Researcher: The target is a type II toxin-antitoxin system PemK/MazF family toxin: MKRGEIYWYTFKAPDKRRPILVLTRNTIIPYLNTVTIAPITTRIRDIPSEVLLTTEDGMYETCVINFDNIQTVSQTKIGKIITRLSPERLDDIRKAISFALELDNNLW

The starting nanobody, numbered sequentially rather than by an antibody scheme, is: QVQLVESGGGLVQPGGSLRLSCAASGFHFDKYHMNWVRQPPGKGLEWVSGIDPDGSTQTYADSVEGRFTIIRDNDKKMVYLQMTSLKTEDTAVYYCARERFAPDDEDEPDFAVEGQGTQVTVSS

Folding the sequences together gives this model.
């Protein structure tokens, strides 16, 4: 499991699965029972805290990563890999996270 | 464009067996989880069984585990439900359903009923 990979994730309901993007930095993942993720949905809101993914990214259909719903989850619920995002997409992800958390703002 | 056509239902006695079939078209069948759901008389939809895209993992509702087997054939774009030891409680219209990819958690169901279904009646 590595940062920037997209996996199936099993929610608490039986058989309820969603794609998720792994966000936790690679160096700490082996030492944690949890992992920080962003969920993926086909409901597209066209807002800067979302990143559009397509079949060119390895997704089954057009969807978005939703950085307004970042979560920390158990690694034991991470299922099969779907795809790994190319390095070129990582800048889009950085910008969307920075917007969602207001990291470009001097309020920190 | 998604089409799911169920068949193989009928009237059986308790303890009997049936095999339901589902013919799929209009989507990349081998990329999706497939499910059987049923609607008993006067009740809502109830999940029965599911199978992952490559057919390696099957899941079952507690009420049918050990009696029903879900199978898929990706070359023929078919899903089957082998039912044995049928009970009167298994009486329902059975639907094959494609699991949606990444539906919104609050506003969209995980499955969409697309076909007419097939009636299974277990008479006492």
């Amino acid at each position: 499991m590595k940062r920037g990979e997209i996996y199936w994730y099993t929610f608490k309901a039986p058989d309820k699965r969603r794609p998720i993007l792994v966000l936790t930095r690679n160096t700490i993942i082996p030492y944690l029972n949890t992992v920080t993720i962003a969920p993926i949905t086909t409901r597209i809101r066209d807002i800067p805290s979302e990143v559009l993914l397509t079949t060119e990214d390895g997704m089954y259909e057009t969807c978005v990563i939703n950085f307004d719903n970042i979560q920390t989850v158990s690694q034991t619920k991470i299922g099969k890999i779907i795809t790994r995002l190319s390095p070129e997409r990582l800048d889009d992800i950085r910008k969307a996270i920075s917007f969602a958390l207001e990291l470009d703002n001097n309020l920190w | 464009q998604v089409q799911l056509v169920e068949s193989g239902g009928g009237l059986v006695q308790p303890g009997g067996s049936l095999r339901l079939s589902c013919a799929a078209s209009g989507f990349h069948f081998d990329k999706y989880h497939m499910n059987w759901v049923r609607q008993p008389p006067g009740k809502g939809l109830e999940w029965v069984s599911g199978i992952d895209p490559d057919g390696s993992t099957q899941t079952y509702a507690d009420s049918v585990e050990g009696r029903f087997t879900i199978i898929r054939d990706n070359d023929k774009k078919m899903v089957y439900l082998q039912m044995t030891s049928l009970k009167t409680e298994d009486t329902a219209v059975y639907y094959c359903a494609r699991e949606r990819f990444a539906p919104d958690d609050e506003d969209e169901p995980d499955f969409a009923v697309e076909g007419q279904g097939t009636q299974v009646t277990v008479s006492s």

Modeller: None of these binders has been made or tested; all structures and outcomes are predictions.

Researcher: Say what Y32F with P103L does to the interaction.

Modeller: It is predicted to loosen it. Binder Y32 hydrogen-bonds to target E61 in the starting design, our reference, while P103 rests on target R18 and bonds to it through the backbone. Phenylalanine lacks tyrosine's hydroxyl and leucine frees the backbone, but the mutant has no reliable pose to show which matters.

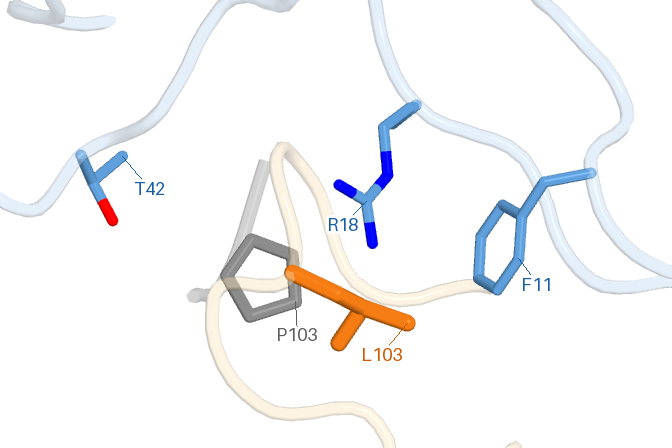
P103L, with the old side chain gray, the new one orange, and target F11, R18 and T42 blue. In every panel, a dashed line is a polar contact in that particular model; the description keeps to bonds found in a majority of the models.

Researcher: If D52I and E99R were the only differences from the reference, would binding remain the same?

Modeller: No, predicted binding falls sharply. D52 and E99 form salt bridges with target K80 and R17, respectively. The mutant cannot be placed with confidence, but removing both acids and putting a positive charge near R17 plausibly spoils the charge match.

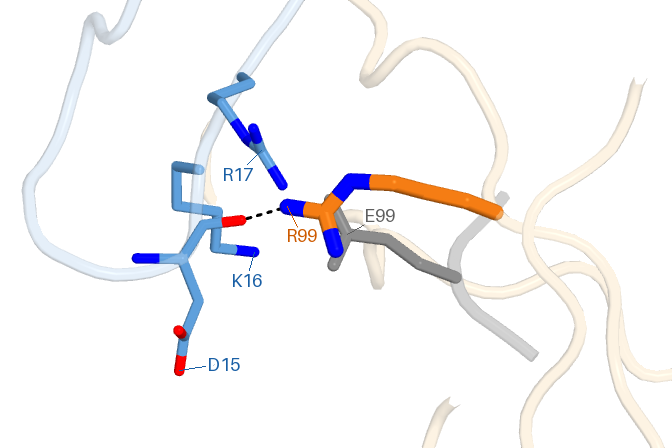
E99R with target D15, K16 and R17.

Researcher: Does D54N with F101L impair binding?

Modeller: Yes, modelled binding is impaired. D54 pairs with target K80, and F101 nestles among target W8, P19, M59, Y60, E61 and C63. The new contacts are uncertain; asparagine gives up the charge, and leucine probably fills that pocket less fully.

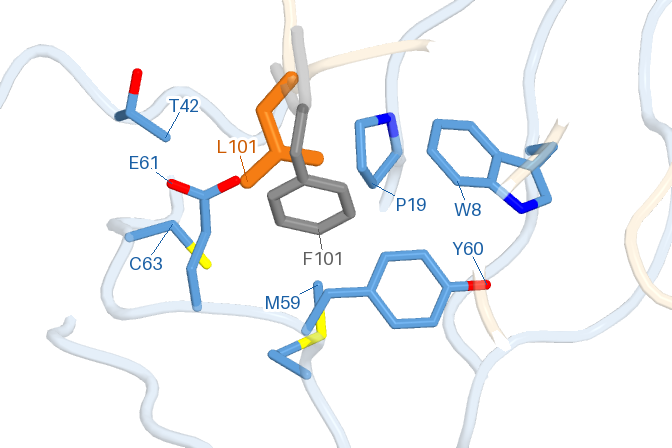
F101L among target W8, P19, T42, M59, Y60, E61 and C63.

Researcher: Would K31E with D52E likely compromise the hold on the target?

Modeller: Unlikely; the predicted hold stays about the same. In a shifted pose, E31 keeps the lysine's contact with target Y60 and adds a salt bridge to K80 and a backbone hydrogen bond to R17. Binder positions 52, 54 and 56 release K80, and W47 leaves target D15. Meanwhile, binder H28, H33 and R98 pick up target Y60, D15 and E61, respectively. Gains seem to offset losses, and the reference stays.

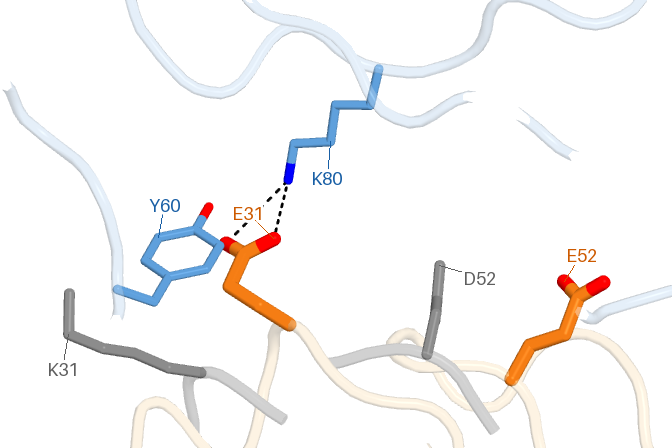
K31E and D52E with target Y60 and K80.

Researcher: How's binding affected by H33E with F101G?

Modeller: Very negatively, in the prediction. H33 lies against target R17 in the reference, and F101 fills the pocket by target W8 and P19. No dependable pose emerges. Glycine would leave that pocket empty, a likely cause, though H33E may contribute.

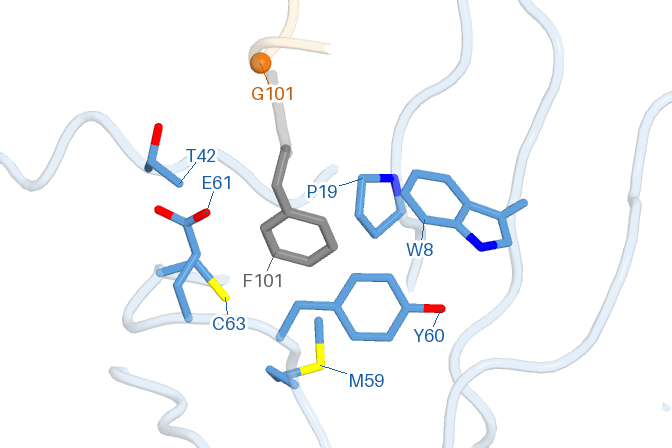
F101G laid onto the reference pose, with target residues including W8, P19, M59 and Y60.

Researcher: What does P103W with D104Q do to the interaction?

Modeller: It loosens the modelled interaction. P103 normally touches target R18, and D104 forms a salt bridge with target R43. The mutant's placement is unclear, but tryptophan may crowd the loop, and neutral glutamine cannot replace the ionic pairing.

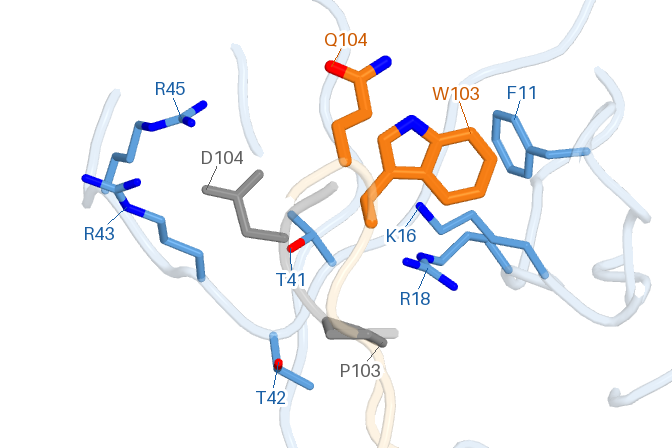
P103W and D104Q laid onto the reference pose, with target residues including F11, R18 and R43.

Researcher: With only H28L and Y32F changed, would binding remain the same?

Modeller: No, it is predicted to increase. H28 has no stable partner and Y32 bonds to target E61, whereas L28 and F32 both lie against target Y60. The pose shifts: binder R98 now pairs with E61 and P103 reaches target F11, while binder H33, W47 and D52 lose target R17, D15 and K80. Nonpolar side chains around the Y60 ring may explain the gain. Both mutations enter the reference.

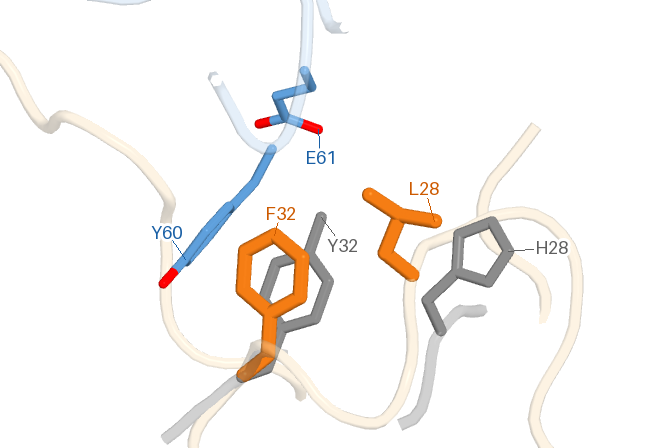
Y32F and H28L with target Y60 and E61.

Researcher: Does K31Y with F32M impair binding?

Modeller: Yes, severely, by prediction. K31 and F32 both lean on target Y60, and the mutant finds no convincing pose. A bulky ring at 31 and a flexible chain at 32 may fit that tyrosine poorly.

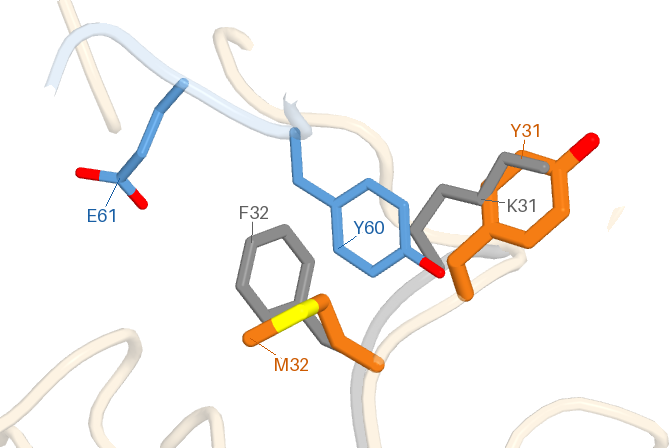
K31Y and F32M with target Y60 and E61.

Researcher: Would A102I with P103Y likely compromise the hold?

Modeller: Yes, a weaker hold is expected. A102 fits against target P19, I40 and T41, with a backbone-to-backbone hydrogen bond to T42, while P103 contacts target F11 and R18. The new arrangement is unresolved, but the larger side chains may not fit so close to the target.

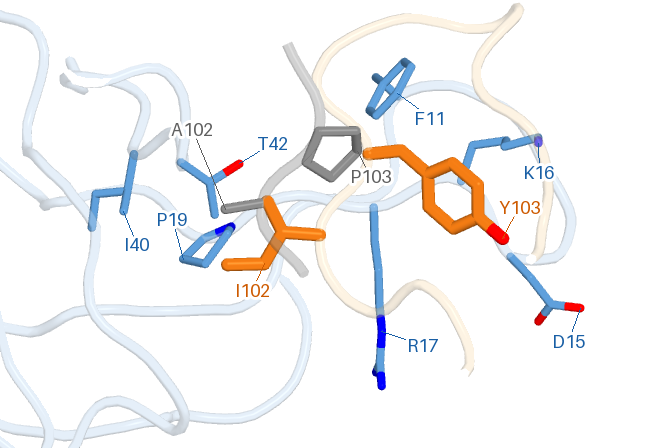
A102I and P103Y with target residues including F11, P19, I40 and T42.

Researcher: How's binding affected by F101L with A102I?

Modeller: Predicted binding is much weaker. F101 occupies its pocket, and both residues make backbone hydrogen bonds with target T42. Without a trustworthy pose, I can only infer that shrinking one side chain while enlarging its neighbour unseats this stretch.

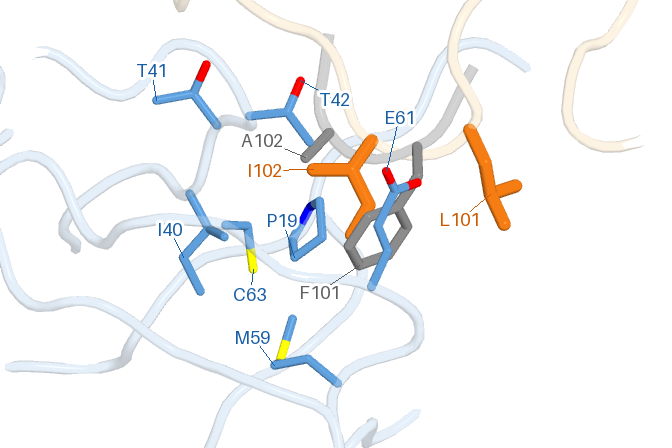
A102I and F101L with target residues including P19, T41, T42 and M59.

Researcher: Say what F101H with P103E does to the interaction.

Modeller: It loosens it greatly in the model. F101 sits in largely nonpolar surroundings and P103 touches target F11. Both replacements are more polar and probably costlier to bury, though their contacts cannot be assigned.

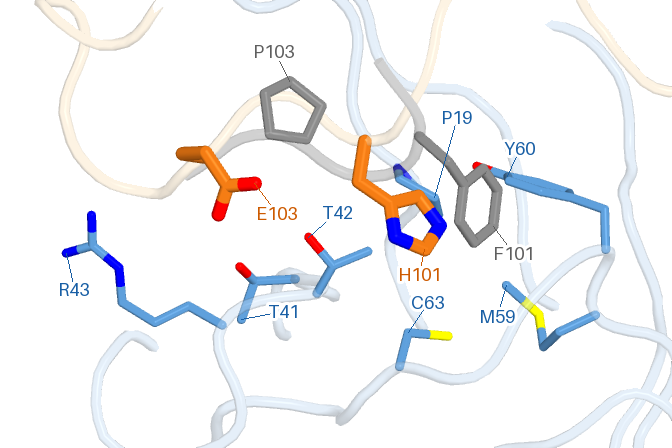
F101H and P103E with target residues including P19, T42, R43 and Y60.

Researcher: If P103L and D110P were the only differences, would binding remain the same?

Modeller: No, computed binding increases, and this mutant becomes the reference. L103 keeps target F11, adds K16, and trades proline's backbone bond to R18 for one with the R17 backbone. Position 110 exchanges a salt bridge with target K16 for contact with D15. Binder E106 reaches target K12, and both E106 and E108 gain backbone hydrogen bonds with K16. In return, F101 loses target C63, and A102 loses target P19 and T42. Since P103L fares worse alongside Y32F in the starting design, its value probably depends on the surrounding loop.

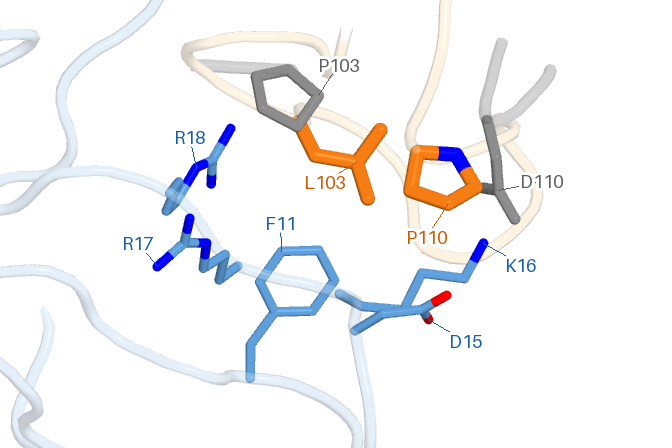
P103L and D110P with target F11, D15, K16, R17 and R18.

Researcher: Does F101K with L103A impair binding?

Modeller: Yes, predicted binding is badly impaired. F101 occupies the pocket by target W8, and L103 covers target F11 and K16. No pose is well supported, but lysine would bring a charge into the pocket, and alanine would cover less surface.

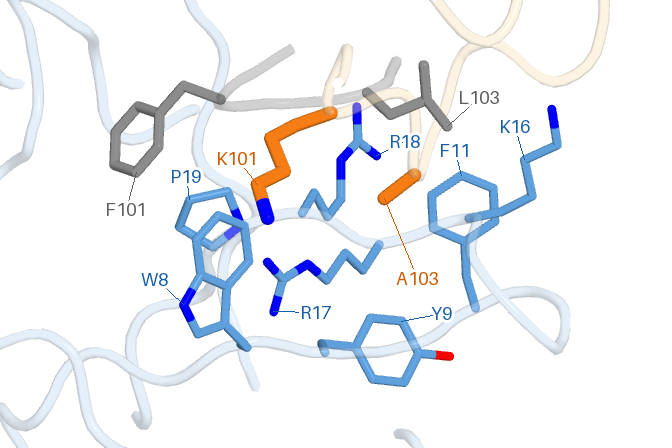
F101K and L103A laid onto the reference pose, with target residues including W8, F11, K16 and P19.

Researcher: Would F32Y with D104Y likely compromise the hold?

Modeller: Yes, the expected loss is large. F32 touches target Y60, while D104 forms salt bridges with target R18 and R43 and a hydrogen bond with T41. The mutant's geometry is uncertain. Losing the acid between those arginines is a plausible cause, though the restored hydroxyl at 32 could also matter.

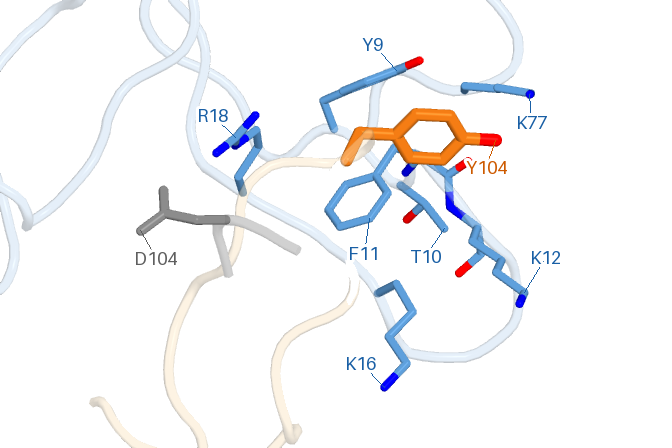
D104Y laid onto the reference pose, with target residues including F11, K12, K16 and R18.

Researcher: How's binding affected by Q58K with F111W?

Modeller: Positively, according to the prediction, so both join the reference. Neither position touches the target consistently, before or after. Binder E106 gains a salt bridge to target K12, which could reflect an indirect effect on the loop, but the contacts don't reveal how either mutation acts.

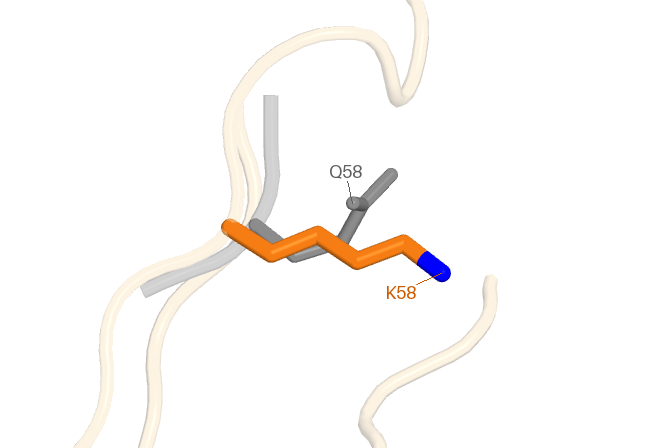
Q58K, with no target residue close enough to be drawn.

Researcher: What does L28F with P109R do to the interaction?

Modeller: It is predicted to loosen it. F28 retains leucine's contact with target Y60; P109 only grazes target K16, and R109 finds no lasting partner. Binder D105 and D107 gain salt bridges to target R18 and R43, but L103 loses its backbone bond to target R17, and E106 its close fit against target F11 and K12. Those losses apparently outweigh the new charge pairs.

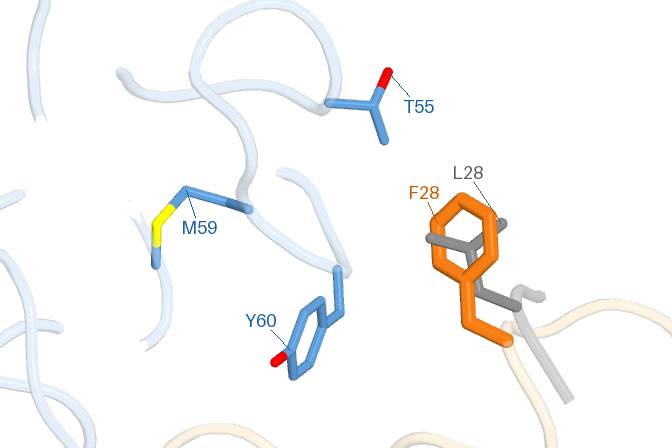
L28F with target T55, M59 and Y60.

Researcher: If only R98E and L103I changed, would binding remain the same?

Modeller: No, modelled binding drops steeply. R98 pairs with target E61, which a glutamate would probably repel. L103 contacts target F11, K16 and R17, and isoleucine's branch near the backbone might disturb that fit. With no reliable pose, the blame cannot be divided.

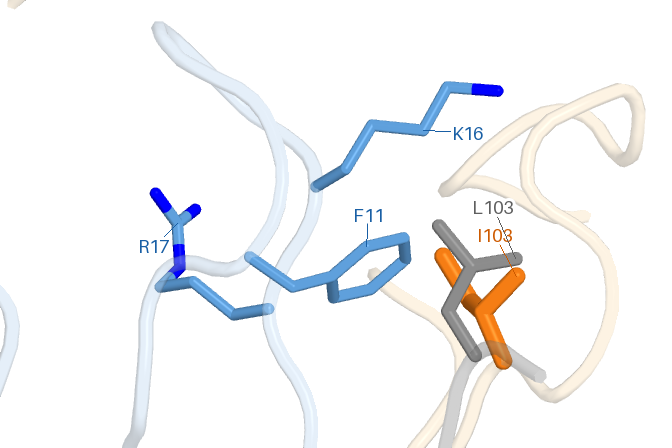
L103I with target F11, K16 and R17.

Researcher: Does F101K with P110N impair binding?

Modeller: Yes, the predicted impairment is severe. The mutant gives up the ring in the target's W8 pocket and the proline against target D15, and its own contacts are undetermined. A buried charge and a floppier loop are both plausible costs.

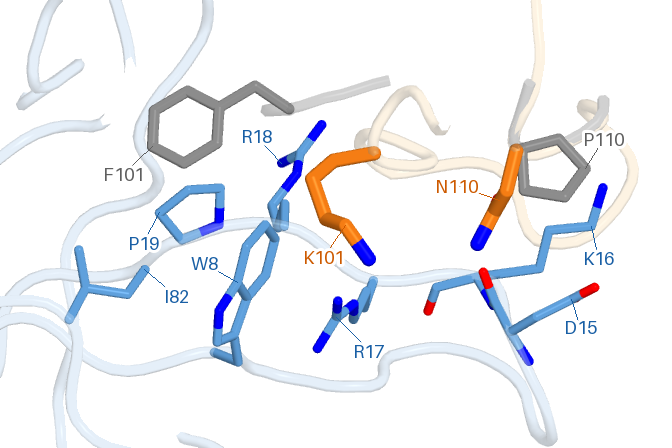
F101K and P110N laid onto the reference pose, with target residues including W8, D15, K16 and P19.

Researcher: Which design is best overall?

Modeller: The one carrying H28L, Y32F, Q58K, P103L, D110P and F111W. Its interface is confidently modelled, and it is predicted to bind far better than the start: QVQLVESGGGLVQPGGSLRLSCAASGFLFDKFHMNWVRQPPGKGLEWVSGIDPDGSTKTYADSVEGRFTIIRDNDKKMVYLQMTSLKTEDTAVYYCARERFALDDEDEPPWAVEGQGTQVTVSS

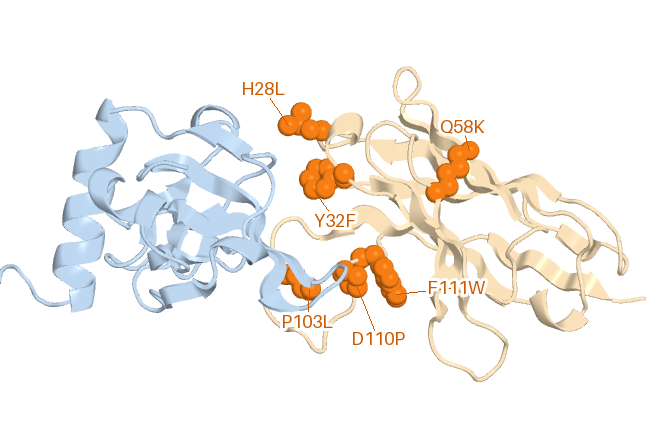
The final complex, with the target pale blue, the binder pale orange, and side chains that differ from the start as orange spheres.

Researcher: What does this target want from a binder?

Modeller: The predictions favor nonpolar contacts bordered by matched charges. Binder F101 sits among target W8, P19, M59, Y60 and E61, while binder L28, K31 and F32 gather around Y60. A small A102 meets target T41, L103 covers target F11 and K16 while bonding to the R17 backbone, and P110 rests on target D15.

For charge, they favor binder acids at 99, 104, 106 and 108, facing the target's R17, R18, R43 and K12, and a positive R98 facing target E61. K58 and W111 are favored as a pair, without steady contact.

They argue against smaller or more polar residues at 101, extra bulk at 102, removing the acid at 104, and reversing the charge at 98 or 99. Every mutant changes two positions, so these preferences are inferences, and as P103L shows, the same mutation can fare differently in different company.